Designing a minibinder against a UPF0033 domain-containing protein

The starting design is a helical minibinder of 92 residues, modelled with its first two helices lying against a largely helical face of a UPF0033 domain-containing protein from Alphaproteobacteria. Every structure and binding outcome here comes from computation, and none has been measured.

Target sequence: MIRPKLTALTMIMTADVELNLTGMKCPLPVLKARRQINQMAPRSVLKVTADDPAAPLDFEHFCHTGGHDLLSSTEQAGTFTFHIAKSPN

Starting binder sequence: DEDEEDDIEELLELLKLYLRSEAAMLKYMKRKGLSNPEFLKAFKIFERIEEEIRFVEKRAKSKRARRKAKKYKKKFEKLFSRFRKLYIKFLQ

Predicted starting complex, target first:
């Protein structure tokens, strides 16, 4: 009863919109993400990449205050990737 | 130039929400306390809000934006002062 490879592949998050915000410093990444998410349908998913060291805390705080769901927050080689589900309302 | 002023107004709206959220957090902290990791996170969030207020103060050009920035700076200072006092109280 093993589903190891298919399970690992299905854990790849999908996104409805992707923003690459690398090269931007606080507070611009959150402002850009906020503008985009305001145009998105409820529950749709925004993928953000950023490399400002403050981004993980800033996006966590943004999601908390805006009622958005921060689905994932990962880092690879100094680049952060966030998946954010827009609040249902 | 016009895009920058739009950014400033949008950041001011975001700061309004952030300050409301921190005011609610301080009420919770006063009743329940926070763990050490929670205090550290809250302190870092206050530092981030301070940075964002400084960003607005440096760049706000309209009279309305400068008035909001001054108001939010005063609100931030009151909240942060309360936060520091509560943190010291809970250390004892």
């Amino acid at each position: 009863m093993i589903r190891p490879k298919l399970t690992a592949l299905t854990m790849i998050m999908t996104a409805d919109v992707e923003l690459n915000l690398t090269g931007m410093k606080c507070p611009l990444p959150v402002l850009k993400a906020r503008r985009q998410i305001n145009q998105m349908a409820p529950r749709s998913v925004l993928k953000v990449t950023a490399d400002d060291p403050a981004a993980p805390l800033d996006f966590e705080h943004f999601c908390h205050t805006g009622g958005h769901d921060l689905l994932s927050s990962t880092e690879q080689a100094g680049t952060f990737t966030f998946h954010i589900a827009k609040s249902p309302n | 130039d016009e895009d920058e002023e739009d950014d400033i107004e949008e950041l001011l709206e975001l700061l309004k929400l952030y300050l409301r959220s921190e005011a609610a957090m301080l009420k919770y902290m006063k009743r329940k306390g926070l763990s050490n990791p929670e205090f550290l996170k809250a302190f870092k969030i206050f530092e981030r809000i301070e940075e964002e207020i400084r960003f607005v103060e440096k760049r706000a050009k309209s009279k309305r934006a400068r008035r909001k920035a001054k108001k939010y700076k005063k609100k931030f200072e009151k909240l942060f002062s309360r936060f520091r006092k509560l943190y010291i109280k809970f250390l004892q």

On the binder's first helix, Asp7 and Glu10 form salt bridges with the target's Arg35 and Arg34, respectively. Both touch the target's Leu31, as does binder Leu11, which also meets Pro27. Farther along, Tyr18 rests against the target's His61, Phe62 and Thr65, and Glu22 hydrogen-bonds to His61.

On the binder's second helix, Lys41 pairs with the target's Glu60 and Arg48 with its Asp58. Ile45 and Ile49 lie against the target's His61, Glu52 sits near the like-charged Asp58, and Phe55 covers Pro27. Each mutation below is made in the binder, on the best design so far.

What does Leu14→Met do on the first helix? The design ranks worse. Leucine only grazes the target's Val30, Leu31, Arg34 and Phe62, whereas methionine presses more closely on the first three. Binder Glu52 also reaches Pro27, but Tyr18 loses Phe62 and Ile49 loses His61. The longer side chain may gain its contacts at the expense of the neighboring packing.

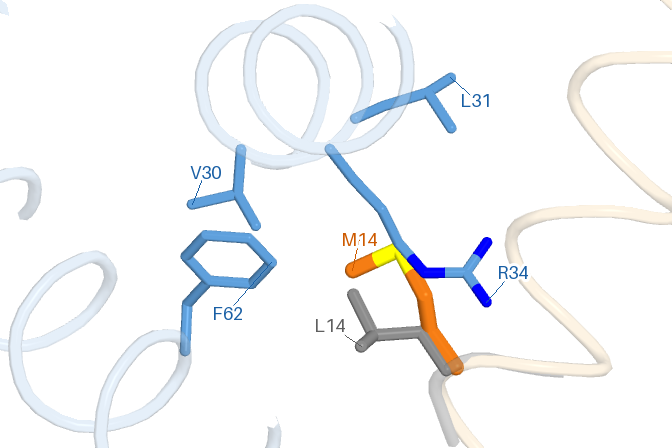
Leu14→Met near the target's Val30, Leu31, Arg34 and Phe62, with the old side chain gray, the new one orange and target residues blue. Here and below, any dashes link polar atoms that lie close in one sampled model; the text counts only contacts that most of the models share.

How does the binder take Glu22→Pro together with Glu52→Gln? It falls far behind in the prediction, with no reliable placement on the target. Glutamine removes a negative charge near the target's Asp58, but proline cannot make the glutamate's hydrogen bond to His61 and tends to disrupt helices. Proline is a plausible culprit, though the pair does not separate the effects.

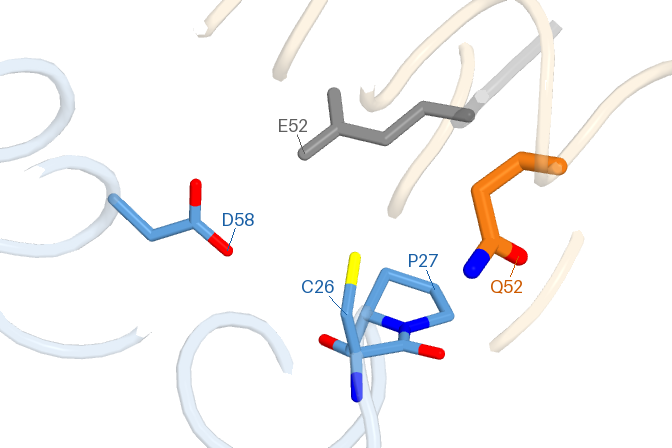
Glu52→Gln, laid onto the earlier design's pose, near the target's Cys26, Pro27 and Asp58.

What follows from Lys41→Ala on the second helix? Predicted affinity decreases. Lysine forms a salt bridge with the target's Glu60, while alanine makes no consistent contact. A methyl group may simply be too small to offer either charge pairing or cover here.

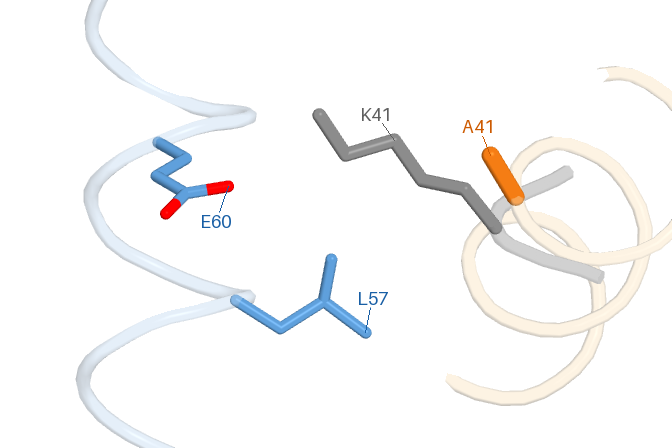
Lys41→Ala beside the target's Leu57 and Glu60.

What about Glu10→Asp, which shortens a first-helix side chain by one carbon? This design is far superior by the score and becomes the best design so far. Glutamate touches the target's Leu31 and pairs with Arg34, whereas aspartate pairs with Arg35. Binder Leu14 also settles against Phe62. The shorter acid may let the helix seat better while keeping a charged partner.

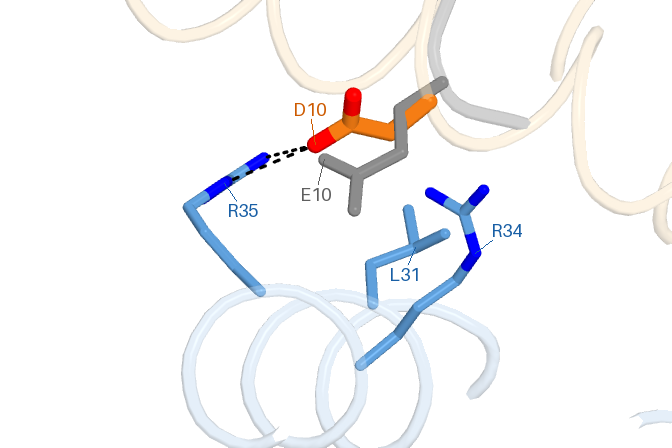
Glu10→Asp with the target's Leu31, Arg34 and Arg35.

With Asp10 in place, how do Asp7→Glu and Glu51→Val fare? The pair is predicted to be strongly deleterious, and the binding arrangement becomes uncertain. Asp7 had been paired with the target's Arg35, while Glu51 had no stable contact. A longer acid could upset that pairing, and valine could weaken the second helix, but neither can be blamed individually.

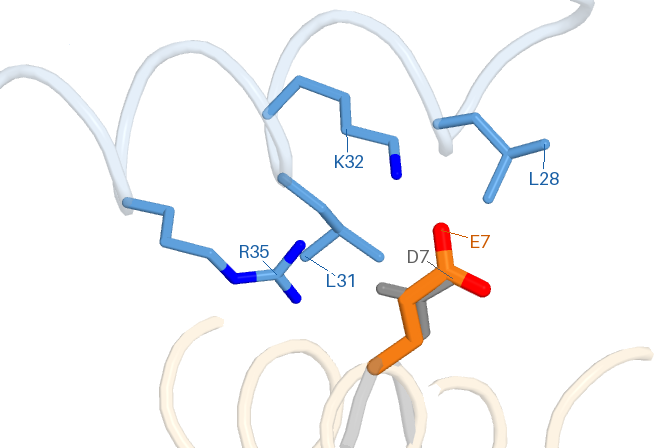
Asp7→Glu, laid onto the earlier design's pose, near the target's Leu28, Leu31, Lys32 and Arg35.

Where does Asp10→Thr leave the design? It ranks far worse. Threonine touches the target's Leu31, Arg34 and Arg35 but cannot keep the salt bridge to Arg35. Binder Asp6 gains contact with Arg35, and Asp7 with Leu31 and Lys32, while Tyr18 loses Phe62. Taken with the glutamate result, this suggests that position 10 benefits from being both short and negative.

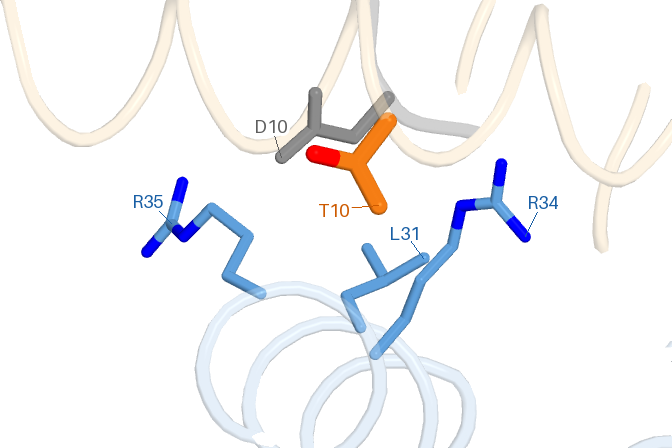
Asp10→Thr with the target's Leu31, Arg34 and Arg35.

What is the effect of Leu14→Ala? Predicted affinity drops sharply, and no dependable complex emerges. Leucine now lies against the target's Phe62, and alanine would probably leave a gap there. Since methionine also ranked worse, the site seems to suit leucine's size and branched shape.

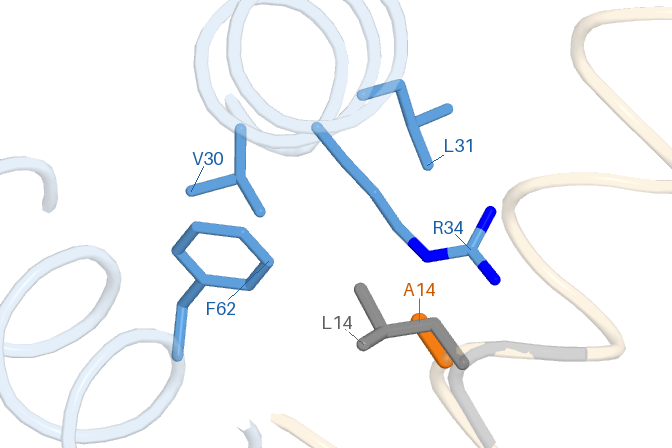
Leu14→Ala, laid onto the earlier design's pose, near the target's Val30, Leu31, Arg34 and Phe62.

How do Ile45→Val and Phe55→Lys play out on the second helix? The design is far inferior by the score, and its placement is unresolved. Ile45 had covered the target's Leu57 and His61, and Phe55 its Pro27. Valine offers less nonpolar surface, and lysine replaces a flat ring with a flexible, charged chain. Either or both could account for the loss.

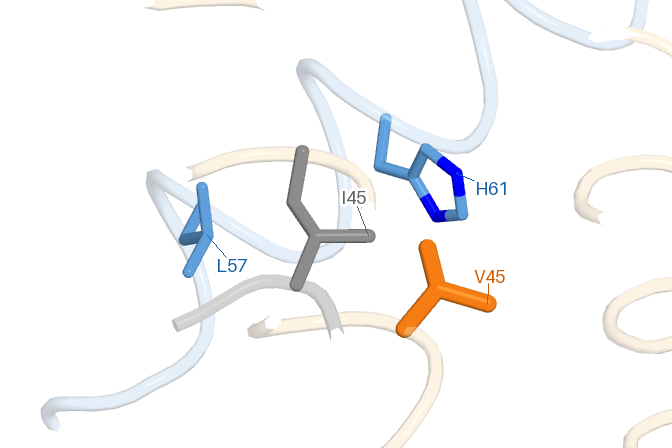
Ile45→Val, laid onto the earlier design's pose, near the target's Leu57 and His61.

And Ile45→Gln on its own? It too ranks far worse, without a trustworthy model of the complex. A polar amide takes the place of the hydrocarbon that lay against the target's Leu57 and His61. This isolates position 45 and suggests that it needs a well-fitting hydrophobic side chain.

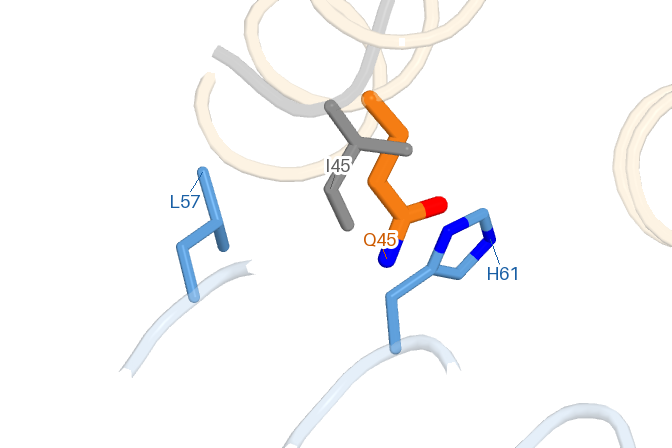
Ile45→Gln near the target's Leu57 and His61.

What happens with Tyr18→Ile on the first helix? The design comes out far behind in the prediction, which cannot place it with confidence. Tyrosine spans the target's His61, Phe62 and Thr65. Isoleucine is hydrophobic but lacks the reach, flat ring and hydroxyl, so nonpolar character alone appears insufficient.

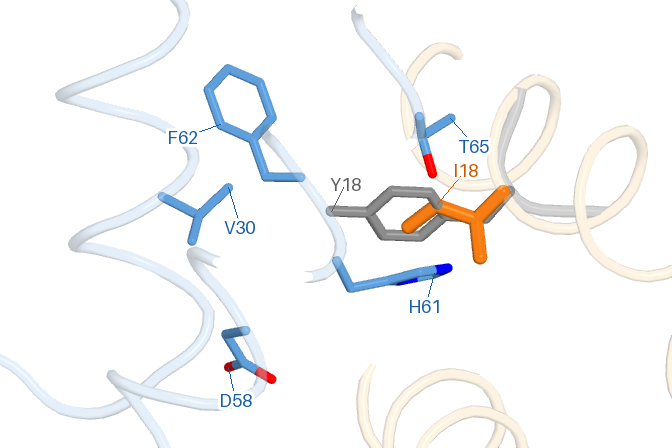
Tyr18→Ile, laid onto the earlier design's pose, near the target's Val30, Asp58, His61, Phe62 and Thr65.

What does Glu52→Phe bring to the second helix? The mutation is predicted to be neutral and is not kept. Phenylalanine removes the like-charge pairing with the target's Asp58 and rests against both Asp58 and Pro27, while binder Asp7 picks up contact with Leu31. These changes look favorable, so the contacts do not explain the lack of gain.

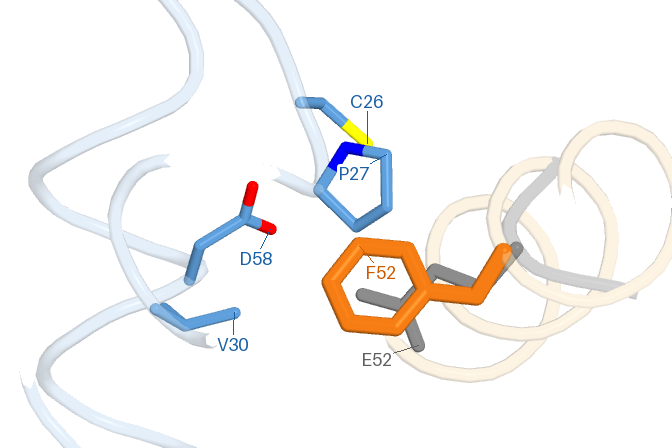
Glu52→Phe with the target's Cys26, Pro27, Val30 and Asp58.

How does the combination of Asp6→Arg and Phe55→Trp compare? Predicted affinity increases, and both mutations join Asp10 in the best design so far. Asp6 only brushed the target's Arg35, whereas arginine lies against it despite their shared charge. Tryptophan keeps the contact with Pro27 using a larger ring system, and binder Asp7 gains contact with Leu28. Broader packing may be the reason, but neither mutation can claim the credit alone.

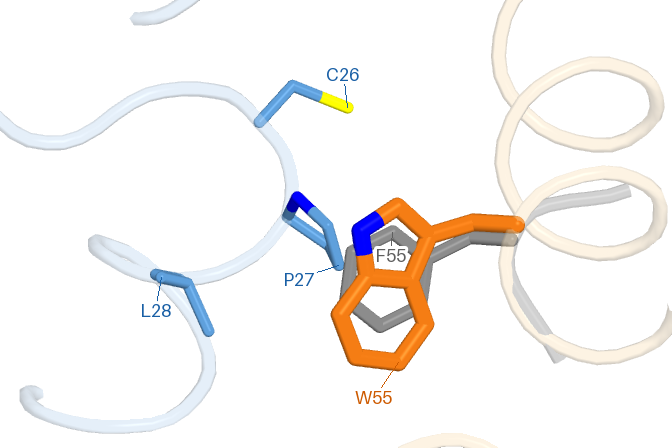
Phe55→Trp with the target's Cys26, Pro27 and Leu28.

What comes of Asp3→Glu, near the binder's N-terminus? The design ranks about the same, so Asp3 stays. Aspartate has no lasting contact, while glutamate forms salt bridges with the target's Lys32 and Arg35, and binder Asp7 also pairs with Lys32. Such pairs at an exposed and possibly mobile chain end may be worth little, because water competes for the charges.

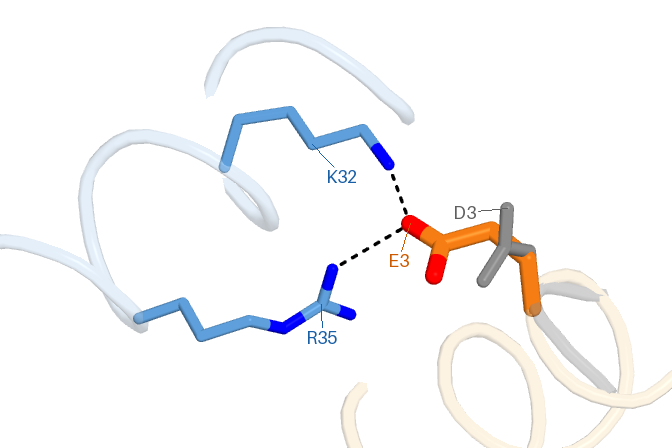
Asp3→Glu with the target's Lys32 and Arg35.

How about Ile53→Val on the second helix with Arg82→Glu on the third? The design draws roughly level in the prediction, and neither mutation is retained. Neither position engages the target consistently before or after, which fits the unchanged outcome.

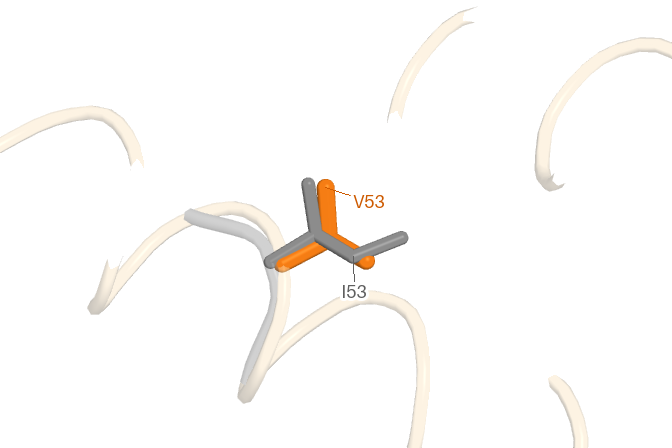
Ile53→Val, with no target residue close enough to be drawn.

What do Asp7→Gln and Glu52→Phe do together? The design ranks far worse. Asp7 lies against the target's Leu28 and Leu31 and pairs with Arg35, but glutamine loses that salt bridge and only skims Leu28, Leu31 and Lys32. Phe52 trades the like-charge contact with Asp58 for packing against Cys26 and Pro27. Meanwhile, binder Tyr18 loses Phe62, and Arg48 loses Ala54 and Leu57. The earlier neutral result for Phe52 points toward position 7, although that design lacked Arg6 and Trp55.

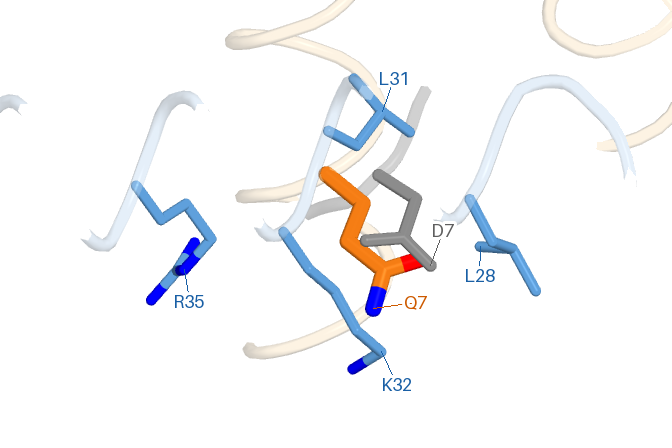
Asp7→Gln with the target's Leu28, Leu31, Lys32 and Arg35.

What is the result of Asp7→Thr with Arg48→Lys? Predicted affinity decreases greatly. Threonine gives up the salt bridge to the target's Arg35 and makes only glancing contact with it, Leu28 and Leu31. Arg48 had rested on Ala54 and Leu57 while pairing with Asp58. Lysine instead touches Asp58 without a salt bridge and lies against His61, to which it hydrogen-bonds, and binder Ile49 loses His61. Both helices lose a charged anchor, so the cost cannot be assigned to either mutation.

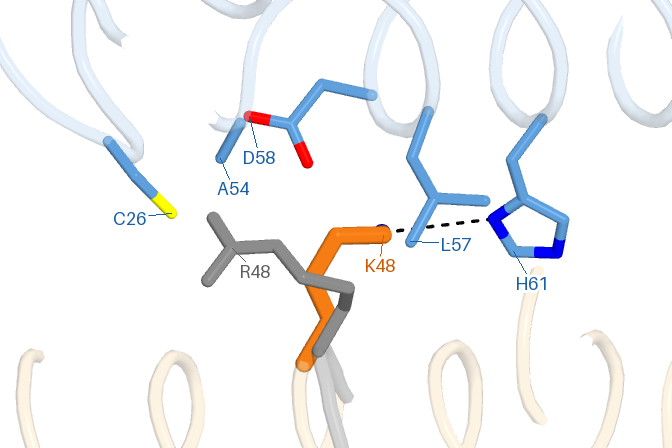
Arg48→Lys with the target's Cys26, Ala54, Leu57, Asp58 and His61.

How does the design respond to Glu13→Val and Lys41→Leu? The pair is predicted to be neutral and is not adopted. Valine gives up a salt bridge to the target's Arg34, retaining only slight contact, and binder Leu14 loses Arg34 too. Leucine gives up the salt bridge to Glu60 and just reaches Leu57. Neither bridge appears essential. Leucine may supply bulk that alanine lacked at position 41, though the second mutation and the changed background cloud that comparison.

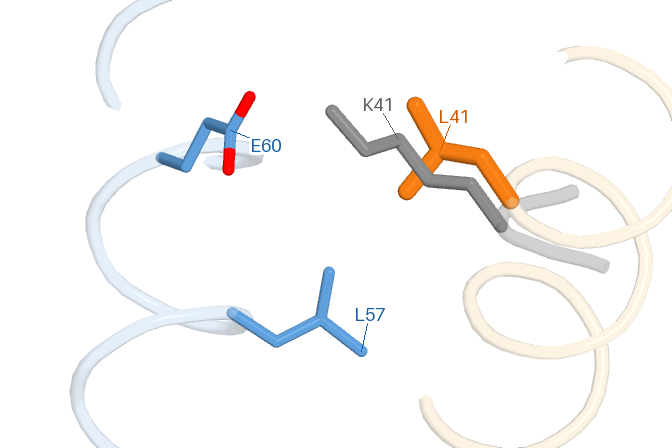
Lys41→Leu beside the target's Leu57 and Glu60.

The best design overall carries Asp6→Arg, Glu10→Asp and Phe55→Trp. It ranks far better than the starting design, and its interface is predicted with confidence.

Final binder sequence: DEDEERDIEDLLELLKLYLRSEAAMLKYMKRKGLSNPEFLKAFKIFERIEEEIRWVEKRAKSKRARRKAKKYKKKFEKLFSRFRKLYIKFLQ

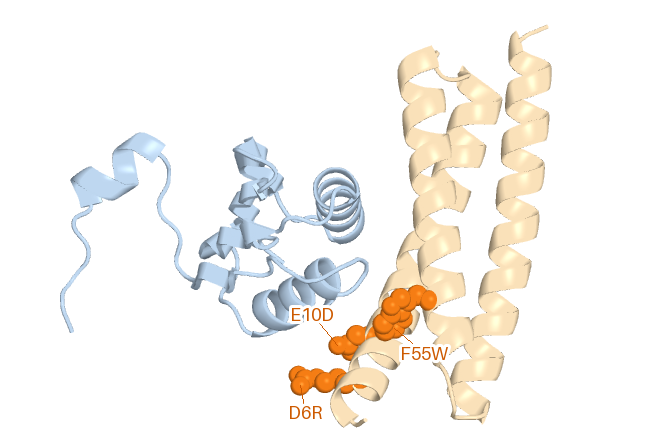
The whole final complex, with the target pale blue, the binder pale orange and the side chains that differ from the start shown as orange spheres.

For this target, the predictions favor a closely fitted hydrophobic center: binder Leu14 against the target's Phe62, Tyr18 across His61, Phe62 and Thr65, and Ile45 over Leu57 and His61. Binder Leu11 and Ile49 extend that surface but were never varied. The best design also covers the target's Pro27 with a large aromatic at position 55, introduced alongside Arg6.

Around that center, the predictions favor a short acid at binder position 10, facing the target's Arg35. They also support keeping Asp7 by Arg35, Arg48 by Asp58 and Glu22 by His61, though these were changed only in pairs. Position 41 seems to accept a long charged or nonpolar side chain better than alanine.

The changes to avoid, by these predictions, are shrinking or reshaping the central side chains, making position 45 polar, removing the charge at position 10 and, probably, putting proline in the first helix. Extra salt bridges near the N-terminus and relief of the like-charge contact at position 52 bring no predicted gain by themselves.